Side-chain replacements in an antibody Fv against a DUF4911 protein

The starting design is an antibody Fv that lays its third heavy-chain loop along a strand of the target, a DUF4911 domain-containing protein from a Clostridiales bacterium. All structures and outcomes here come from computation, with no affinity measured. Numbering is sequential along each chain rather than by an antibody scheme.

Target: MRSLEVLRRRTQLGDTDCTLVYFITVDDIADAATELRFESYGVGITICERDETAVVRCVTQSSLSVFELVRKLHDHTVTPVTVADVVYDWLACCEAAS

Starting design: VH: QVQLVQSGAEVKKPGSSVKVSCKASGGTISRMQISWVRQAPGQGLEWMGWIKSSKDKTNYAQKFQGRVIITADESSNTAYMELNSLKSEDTAVYYCAKLGLLQVIYMNFNGQTDDDIWGQGTMVTVSS VL: DIVLTQTPLSLPVSLGDQASISCRSSQSLLNKQGNTWLHWYLQKPGQSPKLLIYKVSNRASGVPDRFSGSGSGTDFTLKISRVEAEDLGVYFCSQNLKGLIYTFGAGTKLELK

Modelled complex:
């Protein structure tokens, strides 16, 4: 699993100013039956001042989709503790619209 | 650690309604997607619906559309499932559950793992 | 609705046996995001169901490595390499392809001969 920072922002969480880092994770997947290799992308969020991190691995194989998701997480100031719920909603919405 | 604790067993007459409660502890109900699943005696699992109260969203299985109402109360940290117009076929154990289906990693805080969490079940018996 | 068909419905075993349970879906469970939304639950006698395997092959927390899942598209298998007494109960496959509607297979009862 590798990670790439995409966006960061400052915000106030409770009484403290915090820096939220929004990043992508990359997992290399090998399909033994087909011998195909592909990348699977996840998302993560760190609160730097608290050293708190949450990662949701293997969300999509589309790099375009994962960058759009990270932007939404950043724009809505999603936090490590809530990111899993937001990703779950995003997956349900995207699949319904296909 | 997160737990879901359900209300006690109920005996109901056909045509009446039942409302089962599901109280969360060690977590916040509004941040969960809570499903309701029932199991008739000796039979398999049947999904009824879910609520995601932070998004003000519900979704119901077609079989129960119009008879089931799933709600949540943030102040009591409790979800509810109400089933109306009860029939003898509605005799079952009713479970609430948070289904953990994502690969989530939490680092350096007292977060929970993304495990599934099931209530203990509530037996509802519908008989004349 | 997506129908899940489990075979066998009853699987008598001796302790230490290898066990294999099949689940077949009426349509592919692979979505456009590359996820296959097929899961396995175990319900032990007198207990609530518990997630065993999610997204085909990922073991839930605390699940021993003697449990493994495999498959793709419409055909899926759960294997137990060495059955222990604590493994007895009913196994259900489940799907939630779009996260909107969940369905379960009818179950496979793993029981002693």

Heavy-chain Gln103, Ile105 and Met107 pair through their backbones with target Arg57, Val55 and Thr53, much like an extra strand in a sheet. Heavy-chain Leu102 and Val104 lie against target Val56 and Ala84, and heavy-chain Lys52 forms a salt bridge with target Asp89. The first light-chain loop hydrogen-bonds to target Val59, Thr60, Gln61 and Glu95. Each variant is made from the running best and compared with it, beginning with this design.

The first variant has tyrosine in place of heavy-chain Met107, valine in place of heavy-chain Phe109 and tryptophan in place of light-chain Lys98. It is predicted to bind more weakly. Tyr107 keeps the backbone bond to target Thr53, and position 98 only grazes the target either way. Val109 retains target Glu52 but loses the ring's contacts with Thr53, Pro80 and Val81. That is a plausible cost, though the replacements cannot be judged separately.

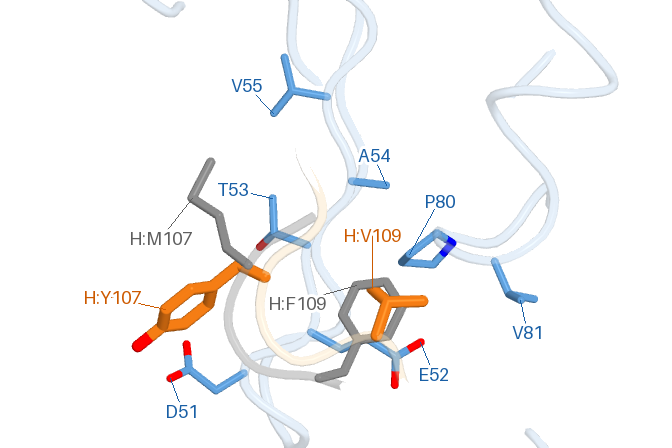
Valine in place of heavy-chain Phe109 and tyrosine in place of Met107 near target Thr53, Pro80 and Val81, with old side chains gray, new ones orange and target residues blue. Only one of the repeated predictions is pictured each time, with dashes for its possible hydrogen bonds; the description keeps to bonds found in a majority of the models.

Phenylalanine in place of heavy-chain Leu102 is predicted to destabilize the complex greatly. Leucine touches target Val56, Ala84 and Tyr88, bridging strand and helix, while phenylalanine keeps only Tyr88. A broad, rigid ring apparently fits this space poorly.

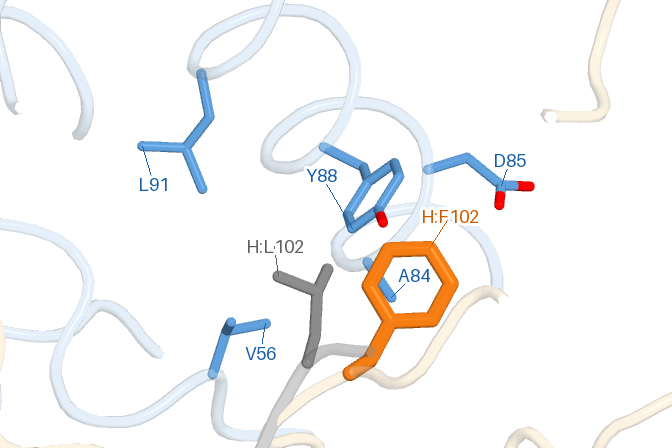
Phenylalanine in place of heavy-chain Leu102, with target Val56, Ala84 and Tyr88.

With tryptophan in place of heavy-chain Phe109, the Fv is predicted to bind more weakly. The larger ring stays against target Pro80 and Val81 but leaves Glu52 and Thr53. Despite contacts gained elsewhere, the result suggests that this position needs to reach both helix and strand.

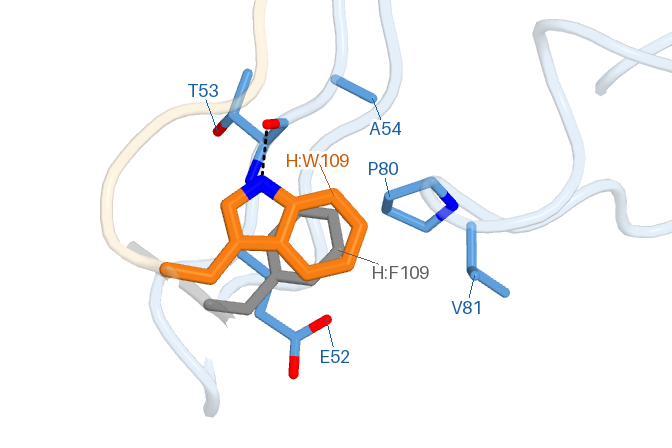
Tryptophan in place of heavy-chain Phe109, with target Glu52, Thr53, Pro80 and Val81.

Leucine in place of heavy-chain Val104 gives a variant predicted to bind far more weakly. No reliable bound arrangement emerges, so its contacts are unknown. Valine sits against target Val56 and Ala84, perhaps with little room to spare, and its beta-branched shape generally suits an extended backbone.

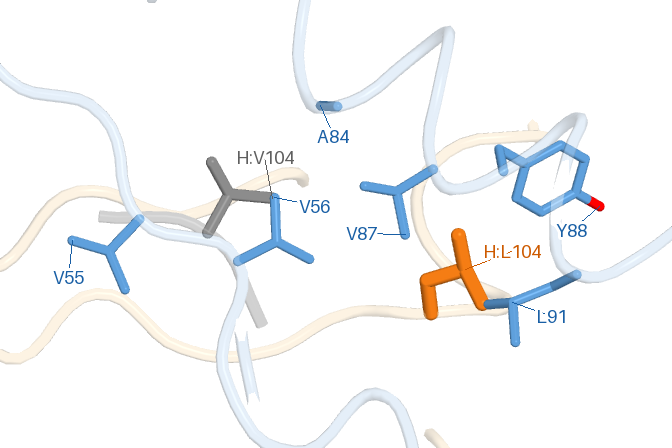
Leucine in place of heavy-chain Val104, laid onto the earlier design's pose near target Val56 and Ala84.

Arginine in place of heavy-chain Gln33 is predicted to stabilize the complex. Glutamine has no consistent contact with the target, whereas arginine forms a salt bridge with target Asp89. Its length and positive charge probably let an idle position engage the acidic side of the helix. This variant becomes the running best.

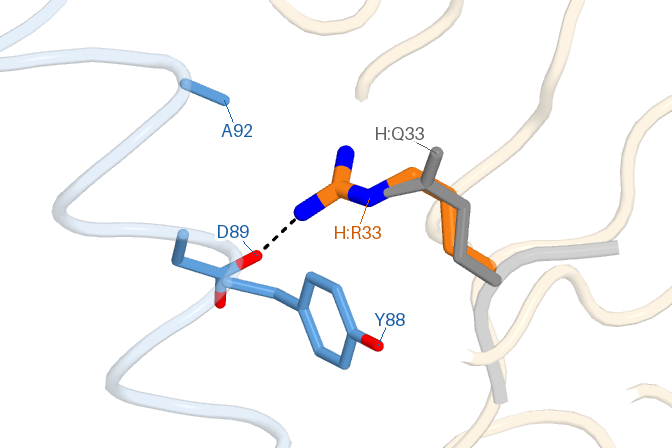
Arginine in place of heavy-chain Gln33, with target Tyr88 and Asp89.

Next come arginine in place of heavy-chain Lys55, phenylalanine in place of heavy-chain Leu101 and serine in place of light-chain Lys32. Together they are predicted to make the Fv bind more tightly. Arg55 preserves the salt bridge to target Asp89, and Phe101 keeps a backbone hydrogen bond to target Tyr88 while losing leucine's packing there. Where lysine merely brushed target Ala97, Ser32 hydrogen-bonds to Glu95 through both backbone and hydroxyl. Those bonds may explain the gain, but no replacement is isolated here. All three carry forward.

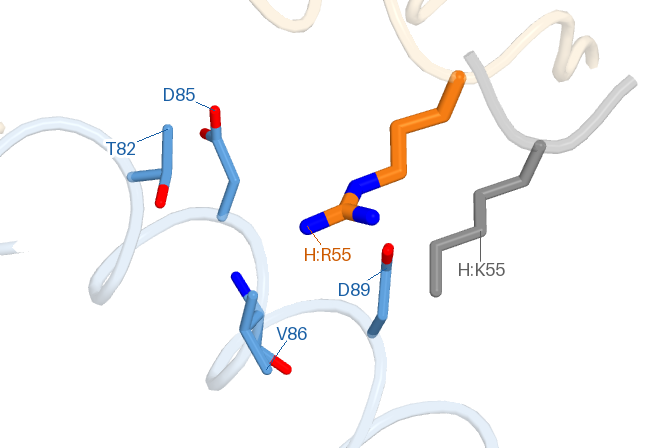
Arginine in place of heavy-chain Lys55, with target Asp85 and Asp89.

Leucine in place of light-chain Gly99 yields a variant predicted to bind more tightly. Glycine hardly reaches target Ala92. Leucine covers target Tyr88, Leu91 and Ala92, and its backbone hydrogen-bonds to Tyr88. Light-chain Asn96 also gains a bond to that tyrosine, while heavy-chain Phe101 and Leu102 lose their backbone bonds to it. Burying this nonpolar patch of helix is the likely benefit, and Leu99 joins the running best.

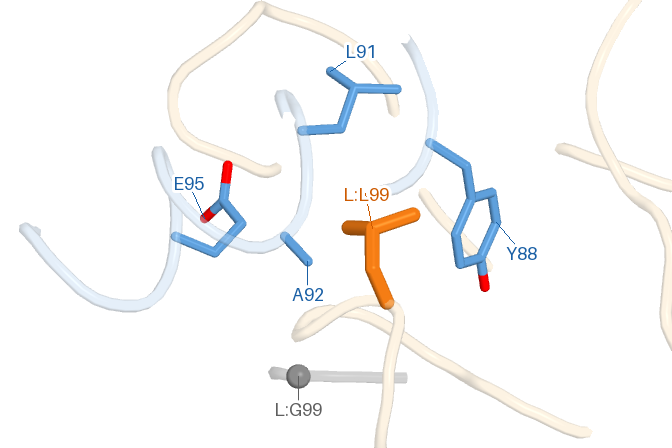
Leucine in place of light-chain Gly99, with the old binder laid onto the new pose near target Tyr88, Leu91 and Ala92.

Isoleucine in place of light-chain Leu99 leaves predicted binding about the same. It covers the same target Tyr88, Leu91 and Ala92, while hydrogen bonding to Tyr88 shifts back from light-chain positions 96 and 99 to heavy-chain Phe101 and Leu102. Nonpolar coverage seems to matter more here than the exact branching. Leucine stays.

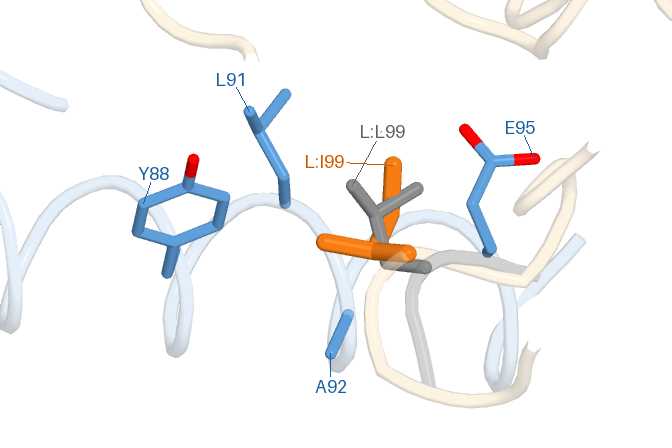
Isoleucine in place of light-chain Leu99, with target Tyr88, Leu91 and Ala92.

A variant with leucine in place of light-chain Gln33 is predicted to bind much more weakly. Backbone bonds to target Thr60 and Gln61 are present, but leucine cannot make glutamine's side-chain hydrogen bond to Thr60, and contact with target Leu91 disappears. Neighboring light-chain Ser32 and Asn35 also lose bonds, to target Glu95 and Cys58 respectively. The amide probably helps seat the whole loop.

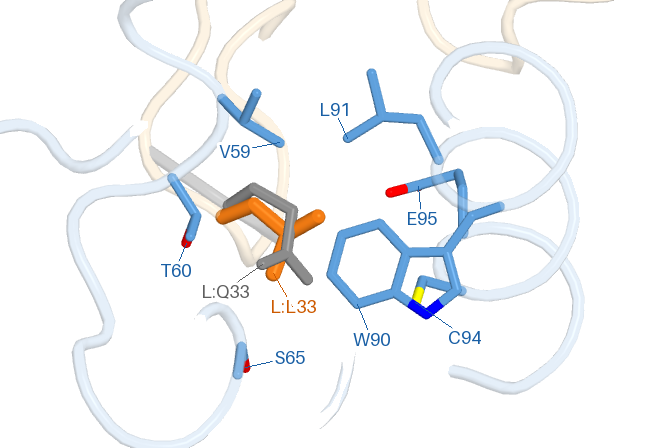
Leucine in place of light-chain Gln33, with target Thr60, Trp90 and Leu91.

Combining arginine in place of heavy-chain Lys52, tryptophan in place of heavy-chain Phe109 and arginine in place of light-chain Lys98 is predicted to destabilize the complex. Lys52 by now pairs with target Asp85, and Arg52 reaches Asp89 as well. Arg98 gains a hydrogen bond to the backbone of target Glu95. Trp109, however, loses target Thr53 and Ala54. Since tryptophan was unfavorable alone, it may outweigh the new polar contacts, leaving the value of either arginine unresolved.

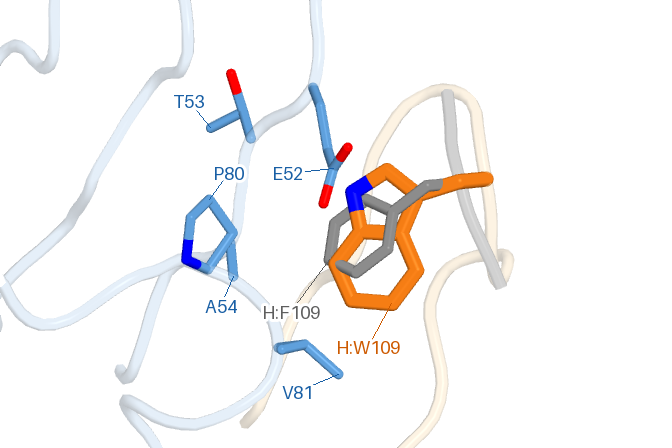
Tryptophan in place of heavy-chain Phe109, with target Thr53, Ala54, Pro80 and Val81.

Isoleucine in place of heavy-chain Leu102 is predicted to make the Fv bind more weakly. It keeps target Val56 and Tyr88 but loses Ala84. The two side chains have the same size and similar hydrophobicity, so shape is the likely difference: isoleucine branches closer to the backbone.

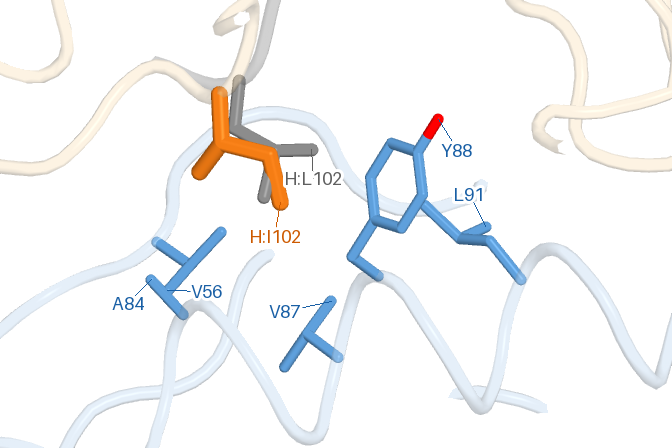
Isoleucine in place of heavy-chain Leu102, with target Val56, Ala84 and Tyr88.

With proline in place of heavy-chain Val104, the complex is predicted to be less stable. Valine's packing against target Val56 and Ala84 gives way to glancing contact with Val55 and Val56. Heavy-chain Leu102 also loses Ala84, and heavy-chain Gln103 loses its backbone bond to target Arg57. Proline's constrained backbone probably disturbs the strand pairing.

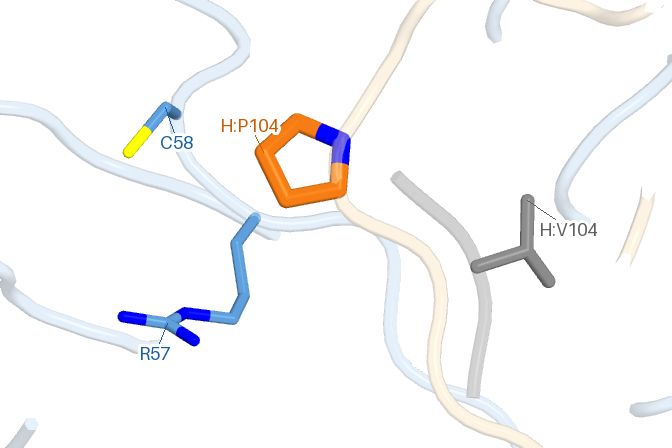
Proline in place of heavy-chain Val104, with the old binder laid onto the new pose near target Arg57 and Cys58.

Asparagine in place of light-chain Ser32 is predicted to destabilize the complex sharply. Serine's backbone and side-chain bonds to target Glu95 vanish, and asparagine only skims Cys94 and Glu95. Polarity alone seems insufficient, and the short hydroxyl may be what lets the backbone approach the carboxylate.

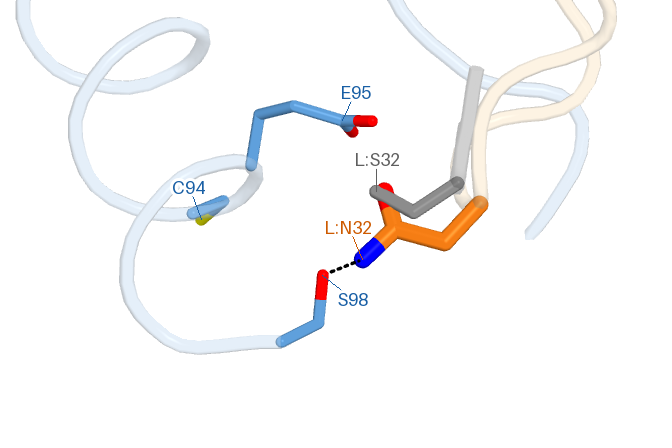
Asparagine in place of light-chain Ser32, with target Cys94 and Glu95.

For threonine in place of heavy-chain Leu102, the prediction is much weaker binding. It holds none of leucine's contacts with target Val56, Ala84 and Tyr88, and is probably too short and polar for the space. Alongside phenylalanine and isoleucine, this suggests that both leucine's shape and its nonpolar character count.

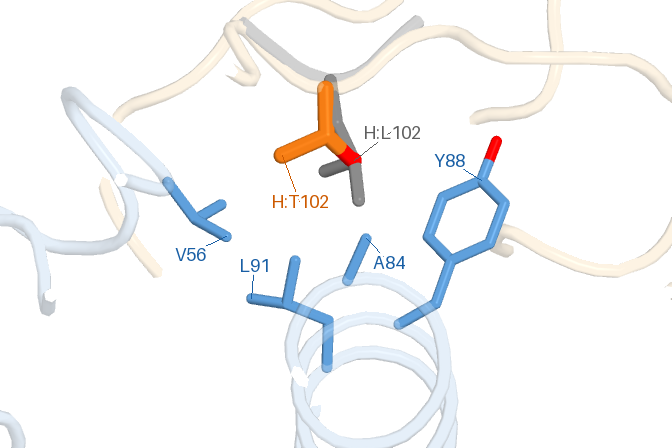
Threonine in place of heavy-chain Leu102, with target Val56, Ala84 and Tyr88.

Tyrosine in place of heavy-chain Asn108 is predicted to destabilize the complex substantially. Asparagine hydrogen-bonds to both the backbone and side chain of target Asp51, whereas tyrosine simply rests against Glu52. Heavy-chain Phe109 also loses target Glu52, Thr53 and Pro80, suggesting that the small amide anchors this end of the loop.

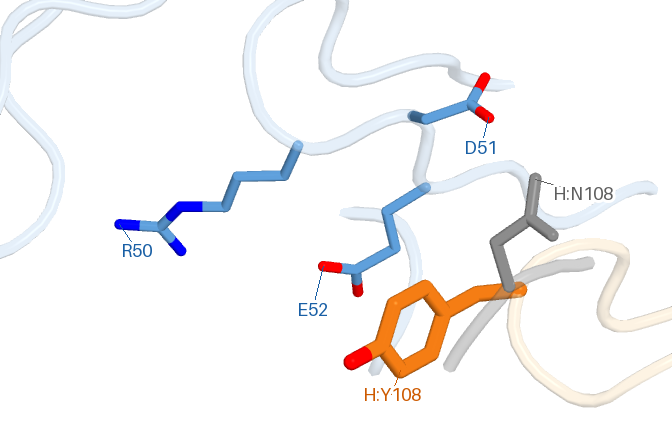
Tyrosine in place of heavy-chain Asn108, with target Asp51 and Glu52.

With arginine in place of light-chain Asn35, the Fv is predicted to bind far more weakly. Asparagine bonds to the backbones of target Cys58 and Val59. Arginine keeps Val59 and gains a salt bridge with target Glu95, but light-chain Ser32 loses its bonds to that glutamate and light-chain Gln33 loses its packing against target Thr60. The new salt bridge appears to displace a better arrangement.

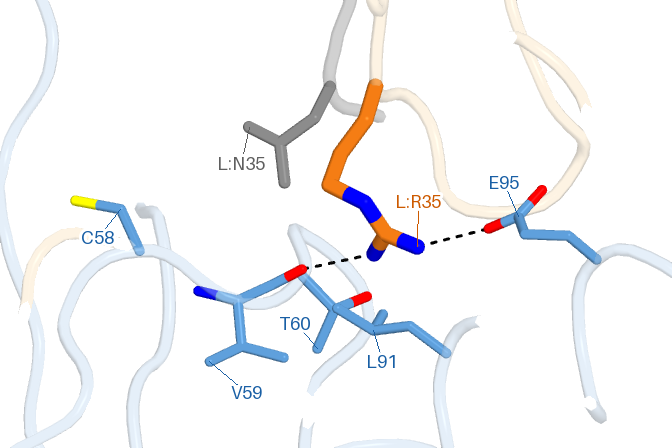
Arginine in place of light-chain Asn35, with target Cys58, Val59 and Glu95.

Leucine in place of heavy-chain Arg31, isoleucine in place of heavy-chain Tyr106 and methionine in place of light-chain Lys55 together give a variant predicted to bind much more weakly. Position 31 loses its hydrogen bond to the backbone of target Val81, position 106 loosens its contact with target Ala54, and position 55 loses a faint touch on target Cys58. Heavy-chain Asn108 also gives up its bonds to target Asp51. The loop's anchoring seems to suffer, though no single replacement can be blamed.

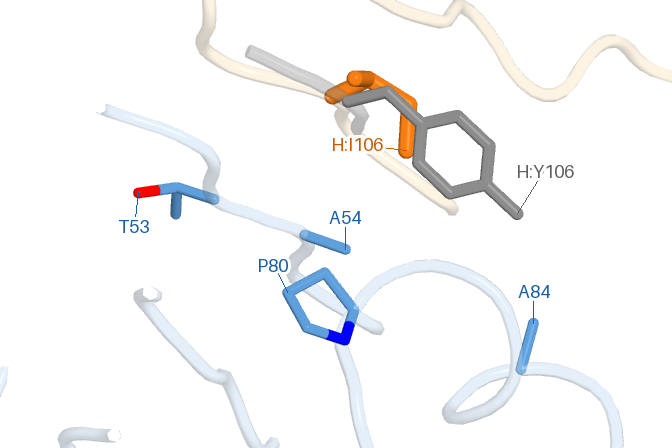
Isoleucine in place of heavy-chain Tyr106, with target Thr53 and Ala54.

The best design overall is the variant that introduced light-chain Leu99. It also carries heavy-chain Arg33, Arg55 and Phe101 and light-chain Ser32. Its interface is modelled with confidence, and it is predicted to bind far more tightly than the starting design.

Final design: VH: QVQLVQSGAEVKKPGSSVKVSCKASGGTISRMRISWVRQAPGQGLEWMGWIKSSRDKTNYAQKFQGRVIITADESSNTAYMELNSLKSEDTAVYYCAKLGFLQVIYMNFNGQTDDDIWGQGTMVTVSS VL: DIVLTQTPLSLPVSLGDQASISCRSSQSLLNSQGNTWLHWYLQKPGQSPKLLIYKVSNRASGVPDRFSGSGSGTDFTLKISRVEAEDLGVYFCSQNLKLLIYTFGAGTKLELK

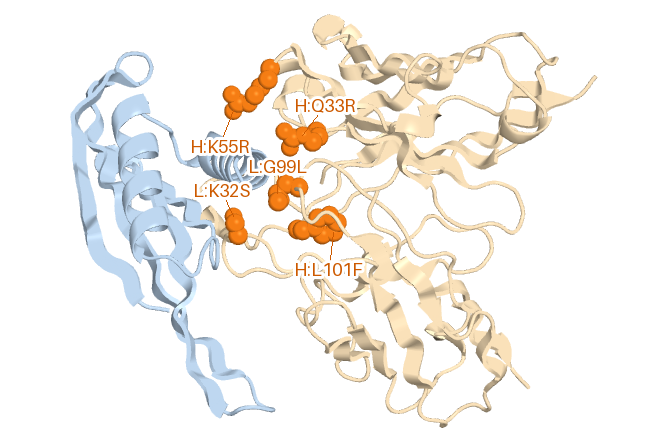
The whole final complex, with the target pale blue, the binder pale orange and side chains that differ from the start as orange spheres.

For this target, the predictions favor a heavy-chain loop that pairs with the strand from Thr53 to Arg57 and fills the space beside it precisely. That means leucine at heavy-chain 102 and valine at 104 against target Val56 and Ala84, asparagine at 108 for target Asp51, and phenylalanine at 109 reaching from the strand to Pro80 and Val81. On the target's helix, they favor positive side chains facing Asp85 and Asp89, most clearly arginine at heavy-chain 33, and leucine or isoleucine at light-chain 99 over Tyr88, Leu91 and Ala92. In the first light-chain loop, they favor Ser32 for target Glu95, Gln33 for Thr60 and Asn35 for the backbone of Cys58 and Val59.

The predictions argue against resizing or reshaping the fitted nonpolar side chains of the heavy-chain loop, putting proline in the paired strand, and trading established hydrogen bonds for bulk or an extra salt bridge. The clearest predicted gains come from giving a suitable side chain to a position that previously had little contact with the target.